# Substitutions in a nanobody against a Desulfoluna DUF4115 protein

The nanobody covers a surface of strands, loops and a short helix on a DUF4115 domain-containing protein from Desulfoluna, where hydrophobic side chains lie among charged ones. All structures are computed, and each effect on binding reflects a model's assessment of the interface rather than a measurement.

Target sequence: MTPPETNVSQQAEPPSEARIIPEKKVKEKRRPEKTREGLLLEILSAGKGQVKVSADGSLPKPYAMKQGERISIRAVESFNILLEDKCAVALFYNGRPVEIPGPCGRPVNLWIP

Starting nanobody: QVQLVESGGGLVQAGGSLRLSCAASGFTLSSPVTYWYRQAPGKEREWVAAILPNTDVTEYADSVKGRFTISRDNAKNTVYLQMNSLKPEDTAVYYCYVDKDGSYWGQGTQVTVSA

Folding the sequences together gives this model.
Amino acid sequence: MTPPETNVSQQAEPPSEARIIPEKKVKEKRRPEKTREGLLLEILSAGKGQVKVSADGSLPKPYAMKQGERISIRAVESFNILLEDKCAVALFYNGRPVEIPGPCGRPVNLWIP
Amino acid sequence: QVQLVESGGGLVQAGGSLRLSCAASGFTLSSPVTYWYRQAPGKEREWVAAILPNTDVTEYADSVKGRFTISRDNAKNTVYLQMNSLKPEDTAVYYCYVDKDGSYWGQGTQVTVSA
Repeated sequence: MTPPETNVSQQAEPPSEARIIPEKKVKEKRRPEKTREGLLLEILSAGKGQVKVSADGSLPKPYAMKQGERISIRAVESFNILLEDKCAVALFYNGRPVEIPGPCGRPVNLWIP
Repeated sequence: QVQLVESGGGLVQAGGSLRLSCAASGFTLSSPVTYWYRQAPGKEREWVAAILPNTDVTEYADSVKGRFTISRDNAKNTVYLQMNSLKPEDTAVYYCYVDKDGSYWGQGTQVTVSA
């Protein structure tokens, strides 16, 4: 992904590029192929917390999550995700886990192109 | 030093069961998400199961739902993968994986399911 340095993130850190967790470097030149039905982001929560998600550059929507809660969000092009604590959630992009950078207990801003 | 060590692999007939263990040292498994992955010969490594920290919240790849169960024993700092109704297609090296302040993989344990 090589877009211009147009940063729409609301957080102090620029968004980290998300990756499919983990792949052999030999094969993966592209993200999983986009379909006509679009992209699917699934979020599973281990506890209370807020997640904000922007699909396709839309205004970020907050989701107040509780333990065991699962949400699904569709998009055509991309997701931008703000997490309060990466260790309180698991993210799946088109059925595959997403590697979330940074330490537990800190906010993380992710972009999935 | 952070280490993950898998064990419990072996040869089993189709329809059988195995329980894999992933023991951690140098950190506690209660704080990060723990994943199981597998890699069959000539194929890409694929995700199998995940367990979220501090809870029993779990998720599974479609190919193993209903047959595999991931669990955690915090007193032993160990995550398990109970594999039931095994099929030849489950033959692979199984790895545990943790994403905390870096990417940590175990060495893997071989599971072979004979027809």

Numbering is sequential along each chain and follows no antibody scheme.

## D99→N

With D99→N in CDR3, the variant is predicted to bind better than the starting design. The salt bridge to target K86 becomes a hydrogen bond, and the hydrogen bond to the target's I100 backbone remains. The amide may help by keeping both partners while removing negative charge near target E99. This variant becomes the current lead.

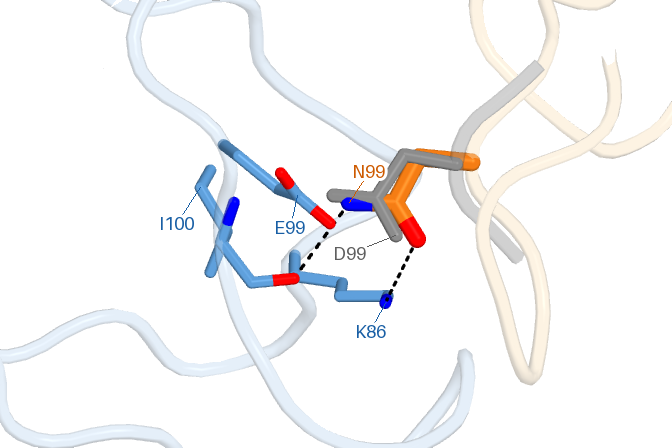
D99→N with target K86, E99 and I100, showing the old side chain in gray, the new one in orange and target residues in blue. Throughout, dashed lines are the polar contacts of just the one model drawn; the text counts only contacts that most of the models share.

## T55→Q

Predicted affinity after T55→Q stands level with that of the current lead. In CDR2, threonine rests against target A46 and Q67. Glutamine leaves A46 and adds a hydrogen bond to Q67 as the pose shifts. The exchange appears even, and threonine stays.

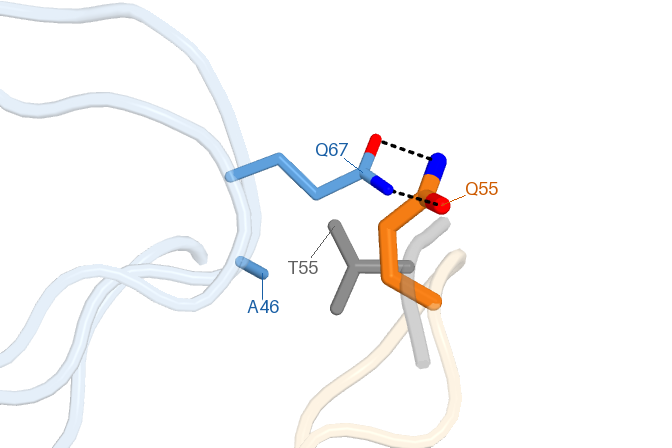
T55→Q beside target A46 and Q67.

## N99→E

The change N99→E makes the binder's modelled hold much looser. Both hydrogen bonds, to target K86 and the I100 backbone, disappear, and the longer acid lies against target E99. Lost bonding and charge repulsion probably compound each other.

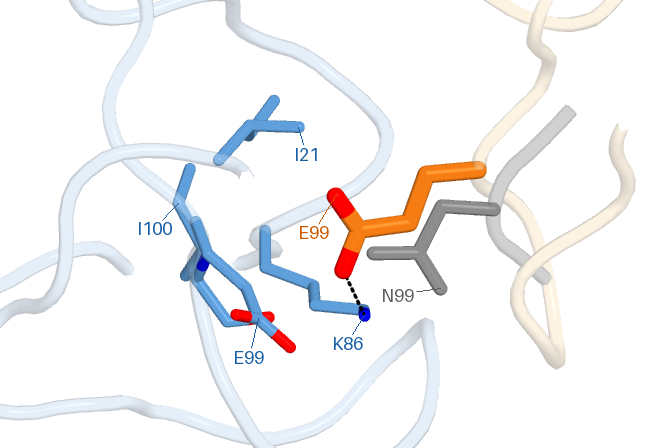
N99→E with target I21, K86, E99 and I100.

## P32→L/V33→I/L52→Q/Y97→F

On this target, P32→L/V33→I/L52→Q/Y97→F is a large predicted impairment. In the lead, binder L52 covers target L44, S45, A46 and A90, and binder V33 also meets A90, while the other two positions make only marginal contact. The variant cannot be placed reliably. A polar amide may suit this largely nonpolar patch poorly, but its effect is not isolated.

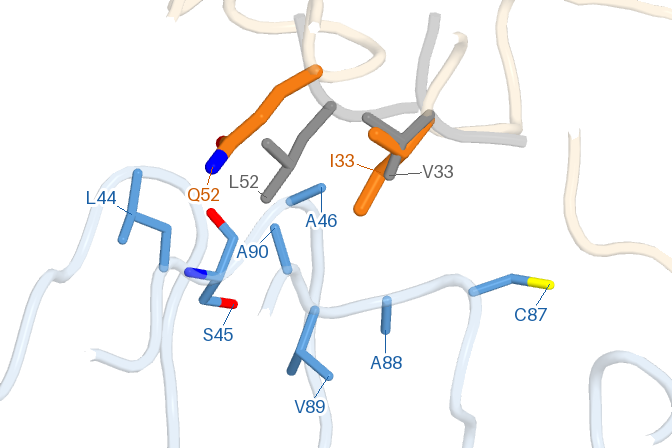
L52→Q and V33→I near target L44, S45, A46 and A90.

## Y35→V/V57→Y/K100→W/S103→R

If Y35→V/V57→Y/K100→W/S103→R is introduced, binding is expected to weaken greatly. The original residues supply packing (binder Y35 on target P97, binder V57 on target L44 and G68) and hydrogen bonds (binder K100's backbone to target K86, binder S103 to target E99). No dependable pose emerges, so the damage cannot be traced to one substitution.

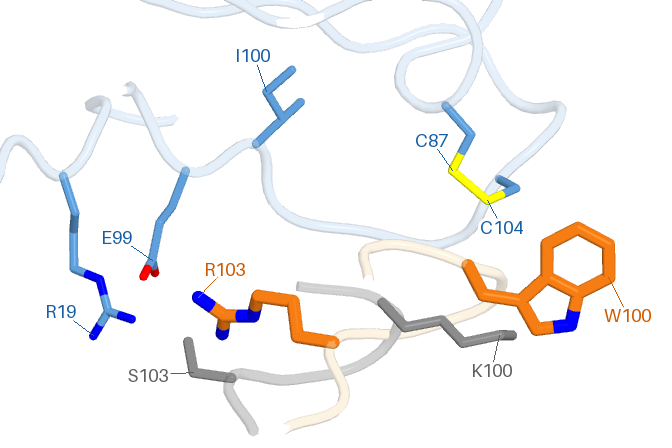
K100→W and S103→R near target R19, C87, E99 and C104.

## V33→L

V33→L in CDR1 is predicted to give a much poorer binder than the current lead. Leucine still meets target A90, as valine does, but the pose moves. The longer side chain may fit here only by displacing the nanobody.

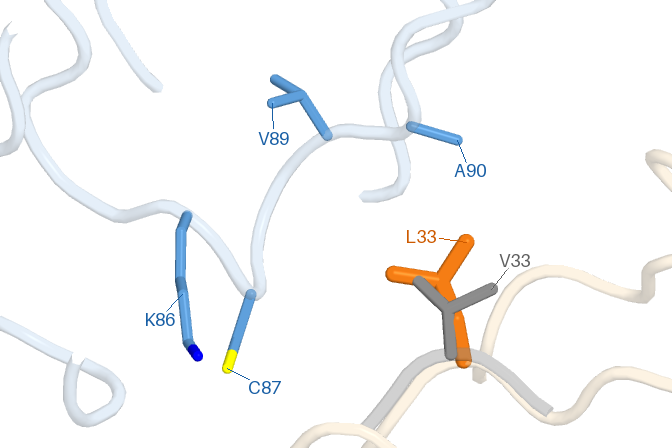
V33→L with target K86, C87, V89 and A90.

## T28→P/P53→A/N99→D/G102→R

Computed affinity after T28→P/P53→A/N99→D/G102→R falls below that of the current lead. Binder positions 28 and 102 have no lasting target contact before or after, and alanine at 53 loosens the packing on target A46. Aspartate at 99 regains the salt bridge to target K86 but sits close to target E99. That repulsion is a plausible contributor, consistent with the earlier preference for asparagine.

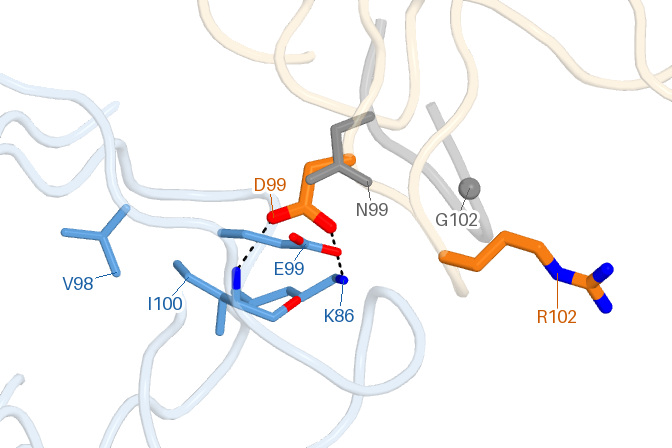
N99→D and G102→R with target K86, V98, E99 and I100.

## T55→M

The change T55→M loosens the predicted hold on the target. Threonine's packing against target A46 and Q67 is lost, and methionine finds no stable partner. A long nonpolar side chain may be ill suited to this loop site, although the contacts do not settle the cause.

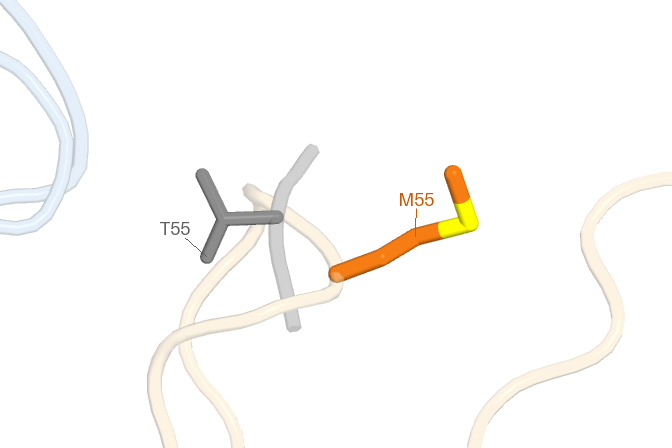
T55→M, with the old binder laid onto the new pose and no target residue close enough to draw.

## Y35→R/L52→V/P53→N/Y97→L

Y35→R/L52→V/P53→N/Y97→L is computed to be a severe impairment. It alters the aromatic ring on target P97, the leucine spanning target L44 to A46 and A90, the proline on target A46 and a tyrosine grazing target E99. Reduced hydrophobic packing is a reasonable guess, but the variant has no trustworthy pose to confirm it.

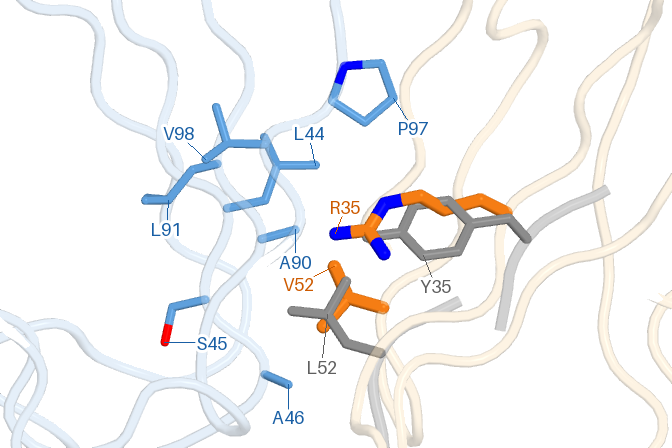
L52→V and Y35→R near target L44, A46, A90 and P97.

## L52→I/S103→N

If L52→I/S103→N is introduced, binding is predicted to weaken sharply. Isoleucine keeps target L44 and A46 but loses S45 and A90, suggesting that branching matters as well as hydrophobicity. In CDR3, asparagine loses serine's hydrogen bond to target E99. Either loss, or both, could be responsible.

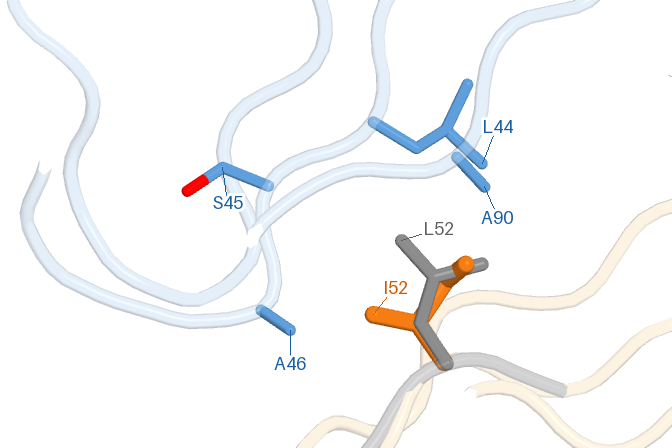
L52→I with target L44, S45, A46 and A90, the old binder laid onto the new pose.

## L52→S

With L52→S alone, the nanobody is expected to bind far more poorly than the current lead. Leucine's packing on target L44, S45, A46 and A90 gives way to a complex that cannot be modelled with confidence. Serine is probably too small and polar to cover the patch, which marks this CDR2 leucine as an anchor.

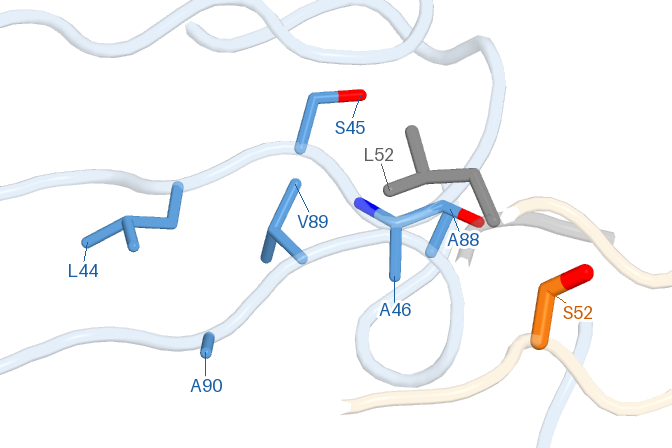
L52→S near target L44, S45, A46 and A90.

## S31→F/E59→D/Y97→V/N99→D

Modelled affinity after S31→F/E59→D/Y97→V/N99→D stands far below that of the current lead. The shorter acid at binder 59 keeps the salt bridge to target R70 but no longer reaches L44 and F92. Binder D99 again pairs with target K86 while crowding E99. Binder V97 loses a faint contact with target E99, and binder F31 only brushes target C87 and C104. Lost packing and repulsion may both contribute, though a shifted pose also rearranges contacts elsewhere.

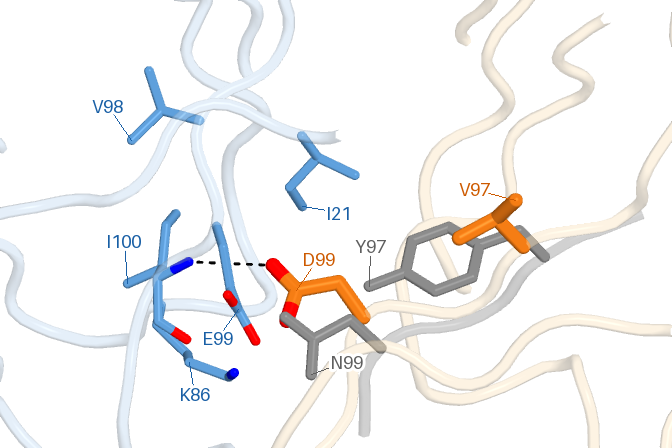
N99→D and Y97→V with target I21, K86, E99 and I100.

## P53→A

The change P53→A leaves the predicted hold neither tighter nor looser. Proline in CDR2 sits against target A46, whereas alanine only skims A46 and C87. That packing therefore seems to contribute little. The lead keeps proline.

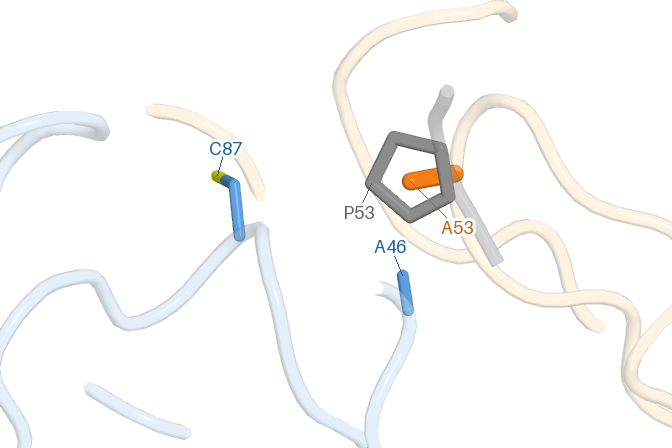
P53→A beside target A46 and C87.

## E59→K/K100→R

On this target, E59→K/K100→R is a predicted improvement. In CDR2, glutamate pairs with target R70 but lies near the acidic E42. Lysine reverses this, pairing with E42 and lying near R70, while preserving the packing on target L44 and F92. Binder R100 keeps the backbone hydrogen bond to target K86. The contacts suggest that E42 is the better charge partner, but neither substitution is tested alone. Both enter the current lead.

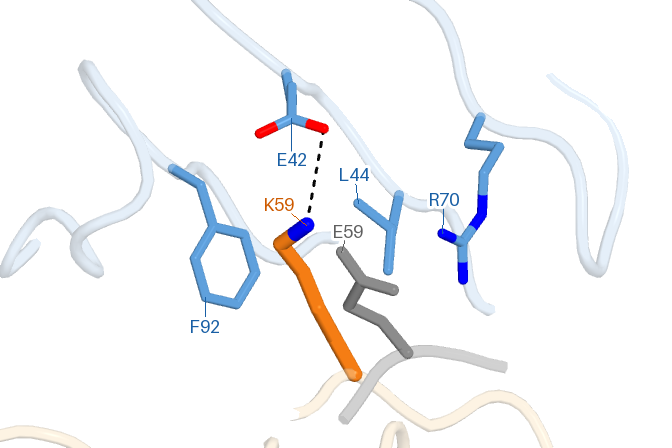
E59→K with target E42, L44, R70 and F92.

## T28→P/S31→I/T55→S/Y97→W

If T28→P/S31→I/T55→S/Y97→W is introduced, binding is expected to improve. In CDR1, I31 packs against target C104, where serine only grazed C87. In CDR3, W97 trades tyrosine's hydrogen bond to target E99 for packing on I21 and E99. Binder S55 gives up target A46 and Q67, and binder position 28 remains without a steady partner.

Elsewhere, binder Y37 gains contact with target P97, and binder N99 with target E99 and I100. Hydrogen bonds from binder N99 to target K86 and from binder S103 to target E99 disappear. Added packing may outweigh these losses, though the credit belongs to the set. All four substitutions are carried forward.

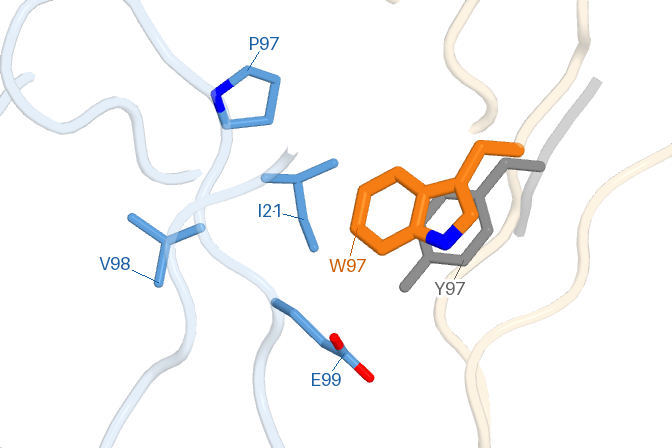
Y97→W with target I21, P97, V98 and E99.

## N99→S/D101→T

N99→S/D101→T in CDR3 is predicted to give a poorer binder than the current lead. Serine bonds to target K86 but loses asparagine's packing on target E99 and I100 and its bond to the I100 backbone. Position 101 stays peripheral, near target G102 and P103. Binder Y37 and R100 also lose target P97 and C104, respectively. The losses at 99 are a plausible cause, though not an isolated one.

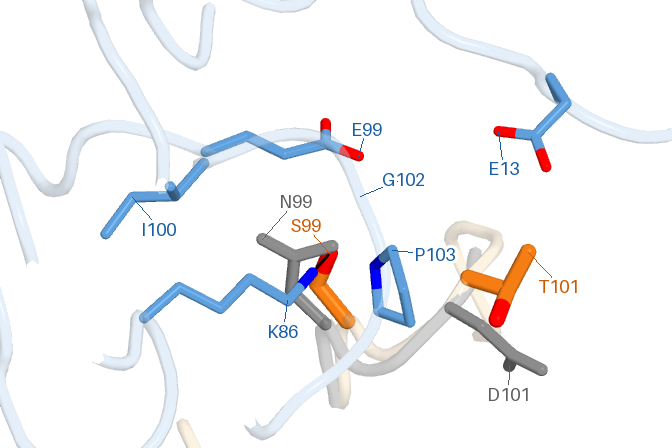
N99→S and D101→T with target K86, E99, I100, G102 and P103, the old binder laid onto the new pose.

## T28→P/S31→I/T55→S/E59→K/Y97→W/D99→N/K100→R

The best design combines these substitutions. Its interface is modelled with confidence, and it is predicted to bind far better than the starting nanobody.

Final sequence: QVQLVESGGGLVQAGGSLRLSCAASGFPLSIPVTYWYRQAPGKEREWVAAILPNSDVTKYADSVKGRFTISRDNAKNTVYLQMNSLKPEDTAVYYCWVNRDGSYWGQGTQVTVSA

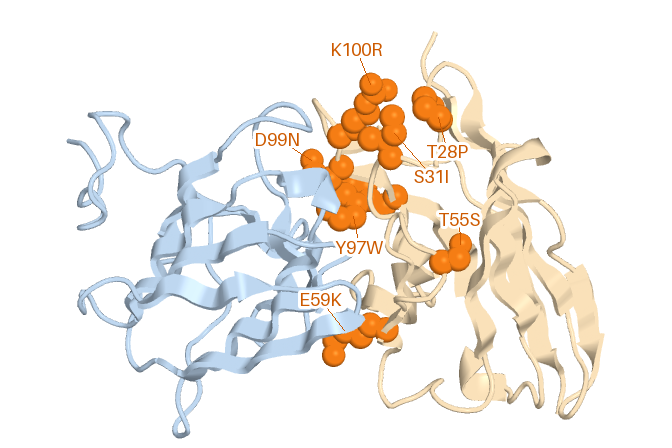
The final complex, with the target in pale blue, the binder in pale orange and side chains that differ from the start as orange spheres.

The predictions favor a closely fitted hydrophobic center, with binder L52 over target L44, A46 and A90, and binder V33 against A90. Binder Y35, Y37 and W47 add aromatic cover around target P97, though none is tested alone. At binder 99 they favor a neutral amide that reaches the target's I100 backbone. Grouped substitutions support lysine at 59 facing target E42, tryptophan at 97 against target I21, and isoleucine at 31 on target C104. Binder 53 tolerates alanine, and 55 accepts polar side chains. The predictions argue against an acid at binder 99, methionine at 55, a small polar residue at 52, and even the modest enlargement of valine to leucine at 33.